The target is glutaredoxin from the Terrabacteria group.

Target sequence: MTTTTAHEFADPASIVVYGVDTCEDTTRAREHLTAVGRDFRYVRLDEETGTRQRLHDAGWMATPVVVTPAGELHVEPSDEILDEIVAATAD

Starting nanobody, numbered sequentially along the chain: QVQLQESGGGLVQAGGSLRLSCAASGNIDSIYAAGWYRQAPGKEREFVAGIGSGRTYYADSVKGRFTISRDNAKNTVYLQMNSLKPEDTAVYYCAARVSRYSRLYWGQGTQVTVSS

Predicted structure:
Amino acid sequence: MTTTTAHEFADPASIVVYGVDTCEDTTRAREHLTAVGRDFRYVRLDEETGTRQRLHDAGWMATPVVVTPAGELHVEPSDEILDEIVAATAD
Amino acid sequence: QVQLQESGGGLVQAGGSLRLSCAASGNIDSIYAAGWYRQAPGKEREFVAGIGSGRTYYADSVKGRFTISRDNAKNTVYLQMNSLKPEDTAVYYCAARVSRYSRLYWGQGTQVTVSS
């Protein structure tokens, strides 16, 4: 699991999930957040190709990429890390 | 192939308690995450309680009154509802991830009615 700060990919109002529907880990992350009641913004990288290119240029090739409102970037977070993200970003 | 079945709903007087159960059947690995949502007539569905890998989560309106729990040996999720109020009246839906990569499955809902 990798954590870094990436404010350009953050939304101060929401957890943001970048991914694609065909990625099993993207589905896992989104469904975990839904199960625990946390709203998030989902950015489909197969539709937002400019955003995909910016992530790629920054060194992030894997999906999902989950970014907190504070700008903490997590690549392929586990269910346990997702719980930590939710706890740290309480509304 | 996978079914979630809620039970335990019903009519109860304000101040009373109910325990909802959500049993998963079919091709179940484990309950990886689960939650309860509710929807009252004319309102949007809202989050009630959730359980992740090691943490529980509650909507502010139910904190201190409702407790979510999970029994993975029985593939069942519970919602203990205490100190019920008329505004808790709704259809309660459970949702669960039942394998590492499954989408959420949703139950059909169980009616909870709290009379004054």

All structures and binding outcomes described here were predicted by computation rather than measured.

The first mutant combined Ala34Met in the binder's CDR1 with Arg97Val in CDR3. Ala34 only grazed target Ala35, whereas Arg97 lay against Glu31, hydrogen-bonded to His32 and formed a salt bridge with Asp79. Predicted affinity was lower, so the starting design remained the baseline, the best design so far. The nanobody adopted a different pose, with Met34 brushing target Pro12 and Val97 against Asp11. Losing arginine's polar contacts may have unseated it, although the mutations were not tested separately.

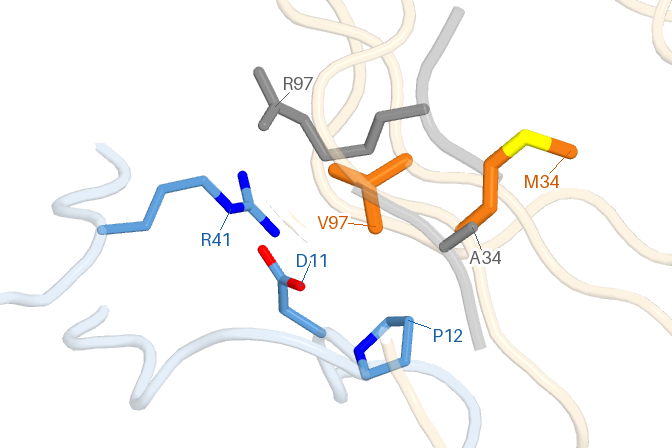
Arg97Val and Ala34Met near target Asp11, Pro12 and Arg41, with the old binder overlaid on the new pose (old side chains gray, new ones orange, target residues blue). Here and below, any dashes link polar atoms that lie close in one sampled model; the text counts only contacts that most of the models share.

Ile51Leu changed a CDR2 residue that made only glancing contact with target Val36. Predicted affinity was essentially unchanged, and the baseline stayed. Leucine was equally peripheral, and the loss of binder Tyr57's hydrogen bond to the Asp83 backbone had no evident cost.

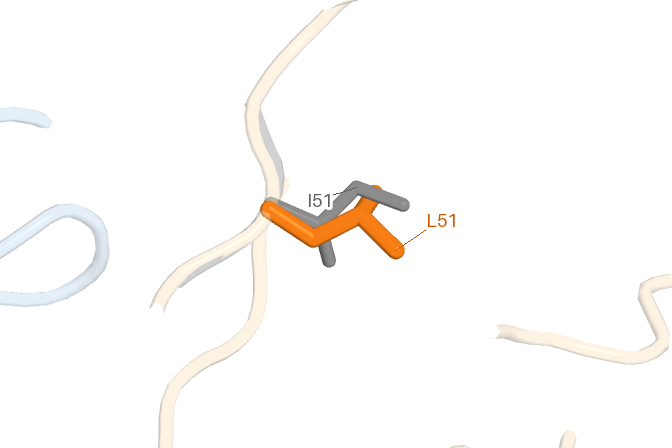
Ile51Leu, with no target residue close enough to draw.

Next came Ser53Asn in CDR2, where serine rested against target Glu80 and hydrogen-bonded to Asp83 through both side chain and backbone. The modelled interface deteriorated sharply, and the mutation was dropped. No reliable pose emerged, perhaps because the longer asparagine could not fit serine's close arrangement in this version of the loop.

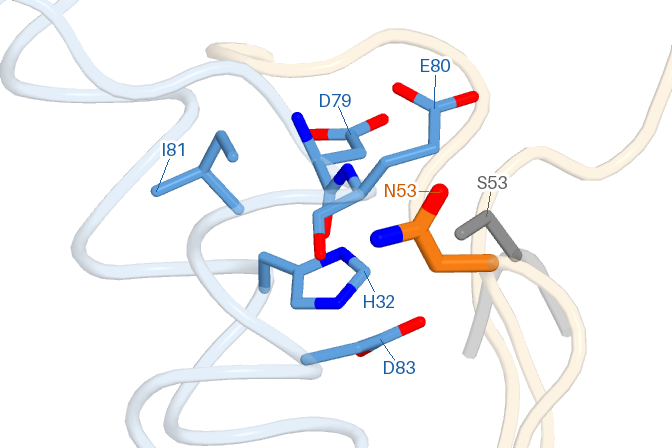
Ser53Asn overlaid on the baseline pose, near target Asp79, Glu80 and Asp83.

Gly52Tyr and Tyr57Arg were made together in CDR2. Gly52 lightly touched target His32, Val36 and Asp83, while Tyr57 lay against Val36 and Val86 and hydrogen-bonded to Asp83. Predicted affinity was higher, and this mutant became the baseline. Tyr52 now nestled against Val36 and Asp83. Arg57 kept the Val86 contact, hydrogen-bonded to the backbone of Val36 and Gly37, and formed a salt bridge with Asp91, despite approaching the like-charged Arg38. Elsewhere, binder Tyr32 gained a hydrogen bond to Asp79, while Ser53 lost its Glu80 contact and its backbone hydrogen bond. The ring plausibly filled space between the target's helices while arginine secured the neighboring loop, but neither can be credited alone.

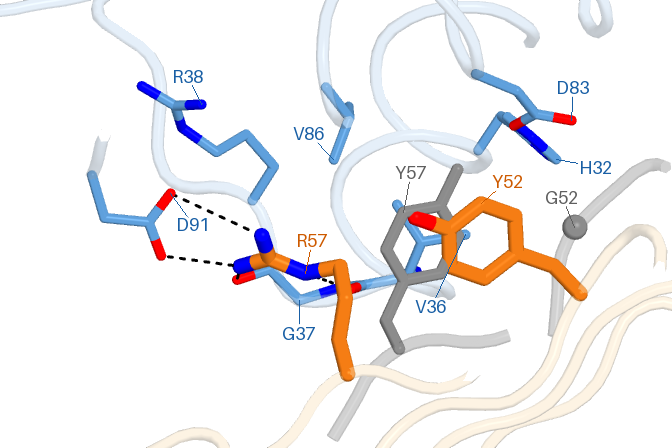
Gly52Tyr and Tyr57Arg among target Val36, Gly37, Arg38, Asp83, Val86 and Asp91.

The following mutant paired Tyr52Thr with Leu104Gly. Tyr52 sat against target Val36 and Asp83; Leu104, in CDR3, covered Glu31, Thr34 and Ala35 and hydrogen-bonded to Glu31 through its backbone. Predicted affinity fell steeply, and both mutations were discarded. The complex could not be modelled with confidence. Each mutation removed nonpolar bulk, so either or both could have left the surfaces poorly matched.

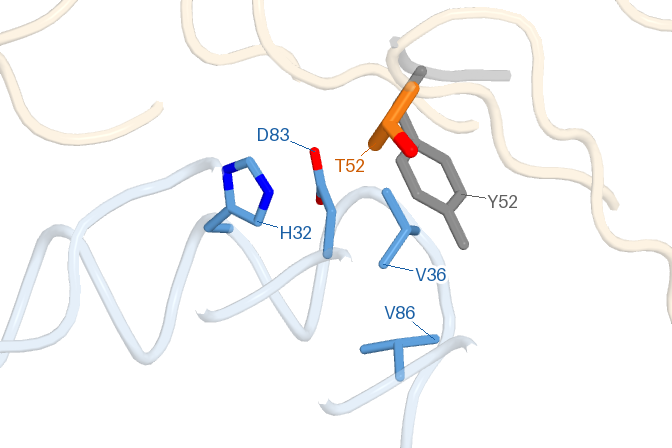
Tyr52Thr beside target His32, Val36, Asp83 and Val86.

Ala33Ile was tried alongside Arg97His. Ala33, in CDR1, skimmed target His32 and Ala35. Arg97 bonded to His32 and Asp79, while lying near the positive Arg28. The modelled interface deteriorated greatly, leaving the baseline in place. No dependable pose was found. Histidine, shorter and mostly neutral, probably could not replace the salt bridge, though crowding by isoleucine may also have contributed.

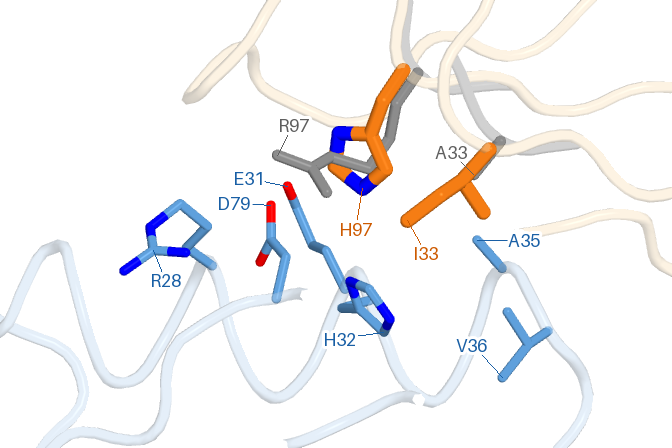
Arg97His and Ala33Ile near target Glu31, His32, Ala35 and Asp79.

Ser53Tyr and Arg100Tyr replaced, respectively, a hydrogen-bond partner of target Asp83 and a CDR3 residue salt-bridged to Glu80. Predicted affinity was much lower, and neither was kept. Tyr53 only brushed Asp79 and Asp83, and Tyr100 leaned on Arg28. Binder Tyr101 gained contacts with Glu24 and Asp25, but Tyr32 lost its hydrogen bond to Asp79. Weaker polar pairing along the target's acidic helix was a possible cause.

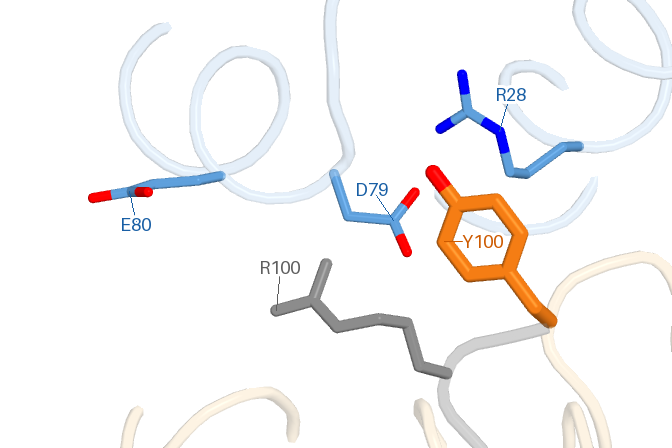
Arg100Tyr near target Arg28, Asp79 and Glu80.

Leu104Arg, on its own, changed the residue lying across target Glu31, Thr34 and Ala35. A large drop in predicted affinity followed, and leucine was retained. The mutant had no trustworthy pose. Although Glu31 offered an opposite charge, this patch apparently suited a compact hydrophobic side chain better than one that is costly to shield from water.

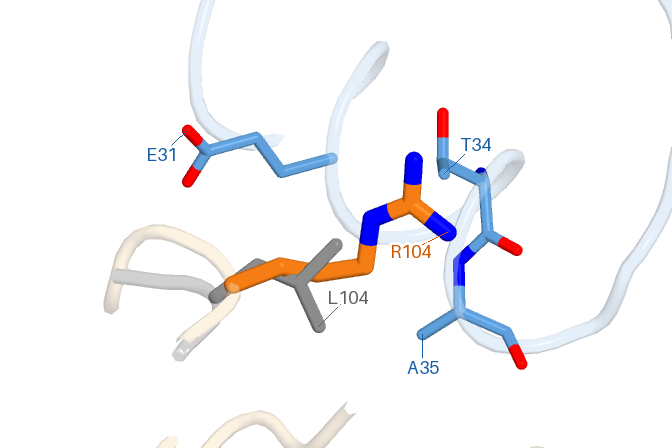
Leu104Arg overlaid on the baseline pose, beside target Glu31, Thr34 and Ala35.

Leu104Arg then appeared with Tyr52Met, altering both that helix contact and the ring against target Val36 and Asp83. The modelled interface deteriorated severely, and the baseline held. Again the pose was uncertain. Since Leu104Arg alone had done the same, the result revealed little about methionine at position 52.

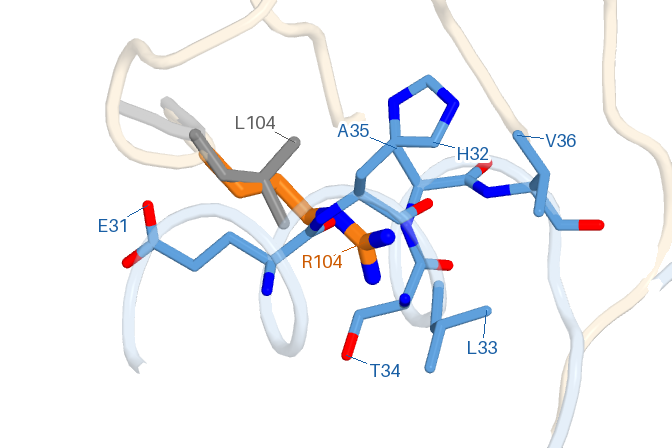
Leu104Arg overlaid on the baseline pose, along target Glu31 to Val36.

Tyr52Lys was a single mutation of the residue contacting target Val36 and Asp83. Predicted affinity was far lower, so tyrosine stayed. No convincing pose was obtained. Lysine might have paired with Asp83, but it probably made a poor substitute for a broad, flat ring beside hydrophobic Val36.

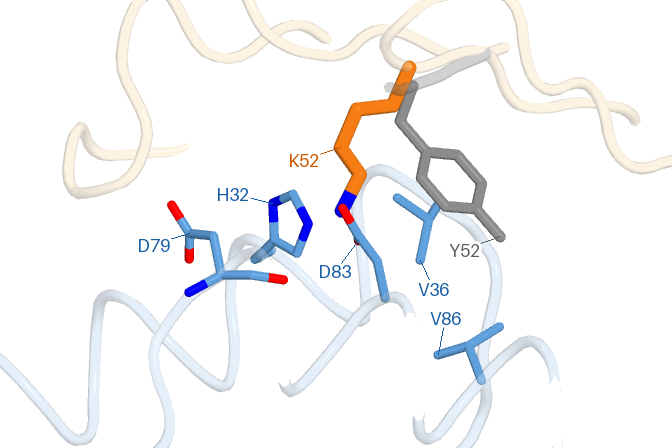
Tyr52Lys overlaid on the baseline pose, near target His32, Val36, Asp83 and Val86.

With Arg100His, the residue exchanged was the salt-bridge partner of target Glu80. The modelled interface was about as good as before, and the baseline was kept. His100 made only faint contact with Arg28 and Asp79. The salt bridge therefore seemed dispensable, suggesting that its loss alone did not explain the earlier double-tyrosine result.

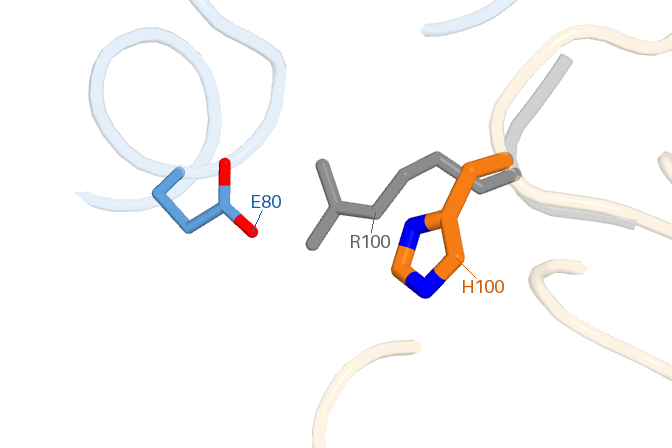
Arg100His beside target Glu80.

Ser53Asn was tried again, now with Tyr52 and Arg57 present and serine retaining only its side-chain hydrogen bond to target Asp83. This time the modelled interface improved, and the mutant became the baseline. Asn53 itself had no stable target contact. Instead, neighboring Tyr52 left Val36 to lie against His32 and Asp79 and hydrogen-bond to Glu80, while Arg100 lost its salt bridge. The benefit was probably indirect, and the contrast with the first attempt showed how much a mutation can depend on its neighbors.

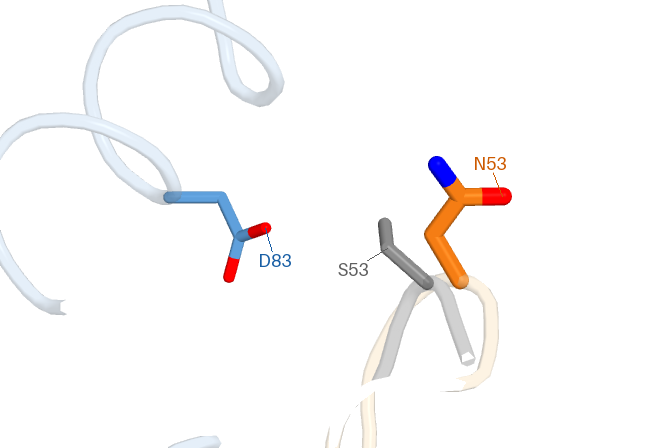
Ser53Asn near target Asp83.

Gly50Ala added a methyl group in CDR2, where glycine had only just reached target Ala35 and Val36. Predicted affinity rose, and the mutation was carried into the baseline. Ala50 pressed against Val36. Tyr52 returned to Val36, giving up its contacts with His32, Asp79 and Glu80; Asn53 gained a hydrogen bond to Asp83; and Arg97 settled against Ala35. The methyl likely filled a small hydrophobic gap and may also have stiffened the backbone.

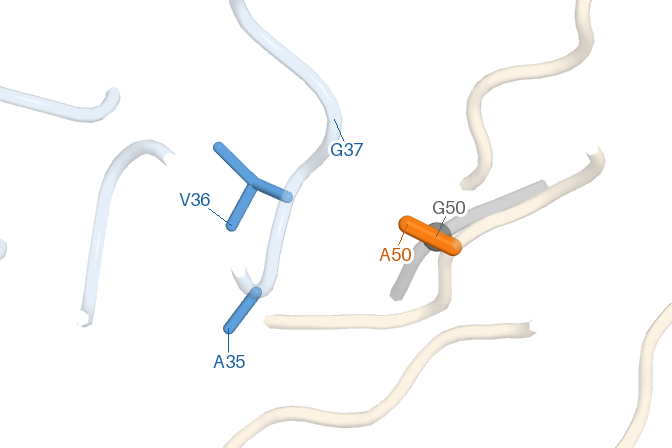
Gly50Ala beside target Ala35, Val36 and Gly37.

Arg57Asp was combined with Arg103Lys. Arg57 engaged the backbone of target Val36 and Gly37, along with Val86 and Asp91. Arg103, in CDR3, lay against Thr27 and Glu31 and formed a salt bridge with the latter. The modelled interface deteriorated drastically, and both arginines were retained. The pose changed, leaving Asp57 grazing target His56 and Lys103 without a consistent partner. Charge reversal was the likelier cause, since aspartate would repel Asp91 and cannot donate hydrogen bonds to backbone carbonyls, but it was not isolated.

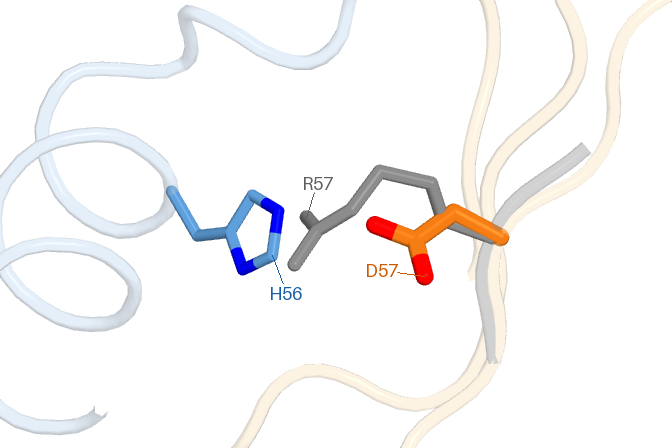
Arg57Asp near target His56, with the old binder overlaid on the new pose.

Tyr52Phe removed the hydroxyl from the ring lying against target Val36 and Asp83. Predicted affinity hardly moved, and the baseline kept tyrosine. Phenylalanine made the same contacts, implying that the ring mattered more than its hydroxyl.

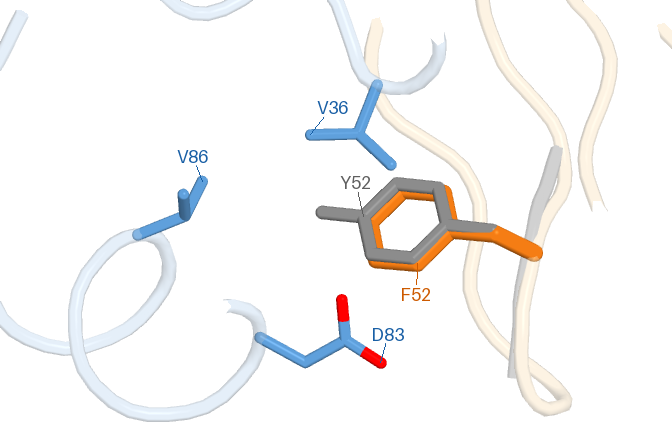
Tyr52Phe beside target Val36, Asp83 and Val86.

Ala33Val enlarged a residue in light contact with target His32 and Ala35. The modelled interface neither improved nor deteriorated appreciably, so alanine stayed. Val33 fitted more closely against both residues, but binder Arg97 lost its contact with Ala35, perhaps cancelling any gain.

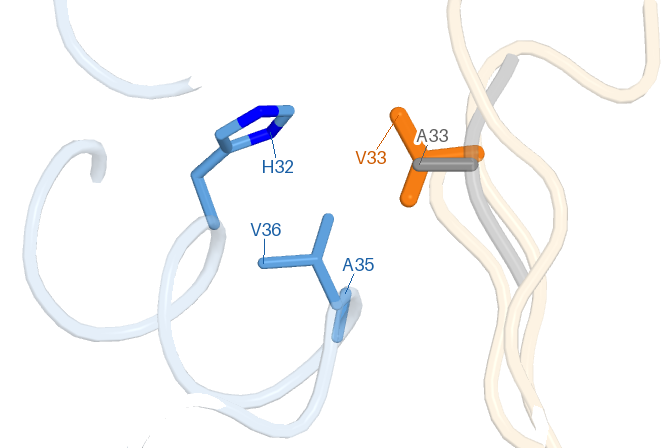
Ala33Val beside target His32, Ala35 and Val36.

The best design overall carried Gly50Ala, Gly52Tyr, Ser53Asn and Tyr57Arg, all in CDR2. Its interface was modelled with confidence, and its predicted affinity was far higher than that of the starting nanobody.

Final sequence: QVQLQESGGGLVQAGGSLRLSCAASGNIDSIYAAGWYRQAPGKEREFVAAIYNGRTRYADSVKGRFTISRDNAKNTVYLQMNSLKPEDTAVYYCAARVSRYSRLYWGQGTQVTVSS

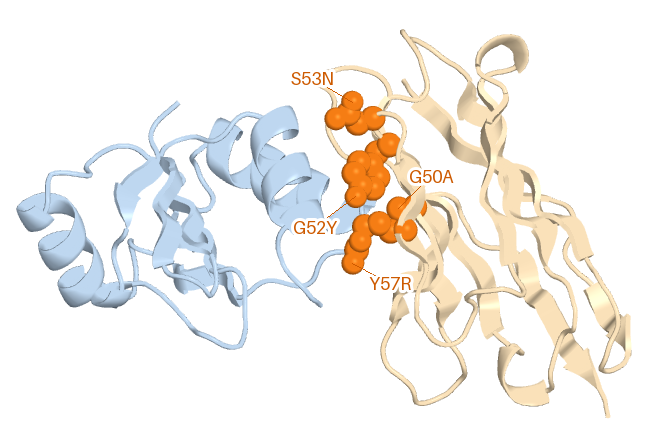
The final complex, with the target pale blue, the binder pale orange and side chains that differ from the start as orange spheres.

Taken together, the predictions favored a binder that covered the nonpolar end of the target's Thr27–Val36 helix and offered polar partners to the acidic residues around it. Near target Val36, they favored a small hydrophobic alanine at binder position 50 and an aromatic ring, tyrosine or phenylalanine, at 52, beside framework Phe47. Target Thr34 and Ala35 suited leucine at 104, with framework Tyr37 and Trp106 also resting on Thr34.

Around this core, the favored design used binder Arg57 to reach the target's loop backbone and Asp91, Arg97 for His32 and Asp79, and Arg103 for Glu31, although these arginines were only ever changed in double mutants. Binder Tyr32 and Arg55 added polar contacts to Asp79 and Glu84. Position 53 suited a small polar partner for Asp83, with asparagine preferred only once Tyr52 and Arg57 were present. Positions 33, 51 and 100 tolerated valine, leucine and histidine, respectively, without predicted gain.

The clearest things to avoid were lysine at 52 and arginine at 104, where nearby target acids did not make a positive charge favorable. With less certainty, the predictions also argued against shrinking both of those side chains, placing an acid at 57, putting a bulky ring at 53 or replacing Arg97.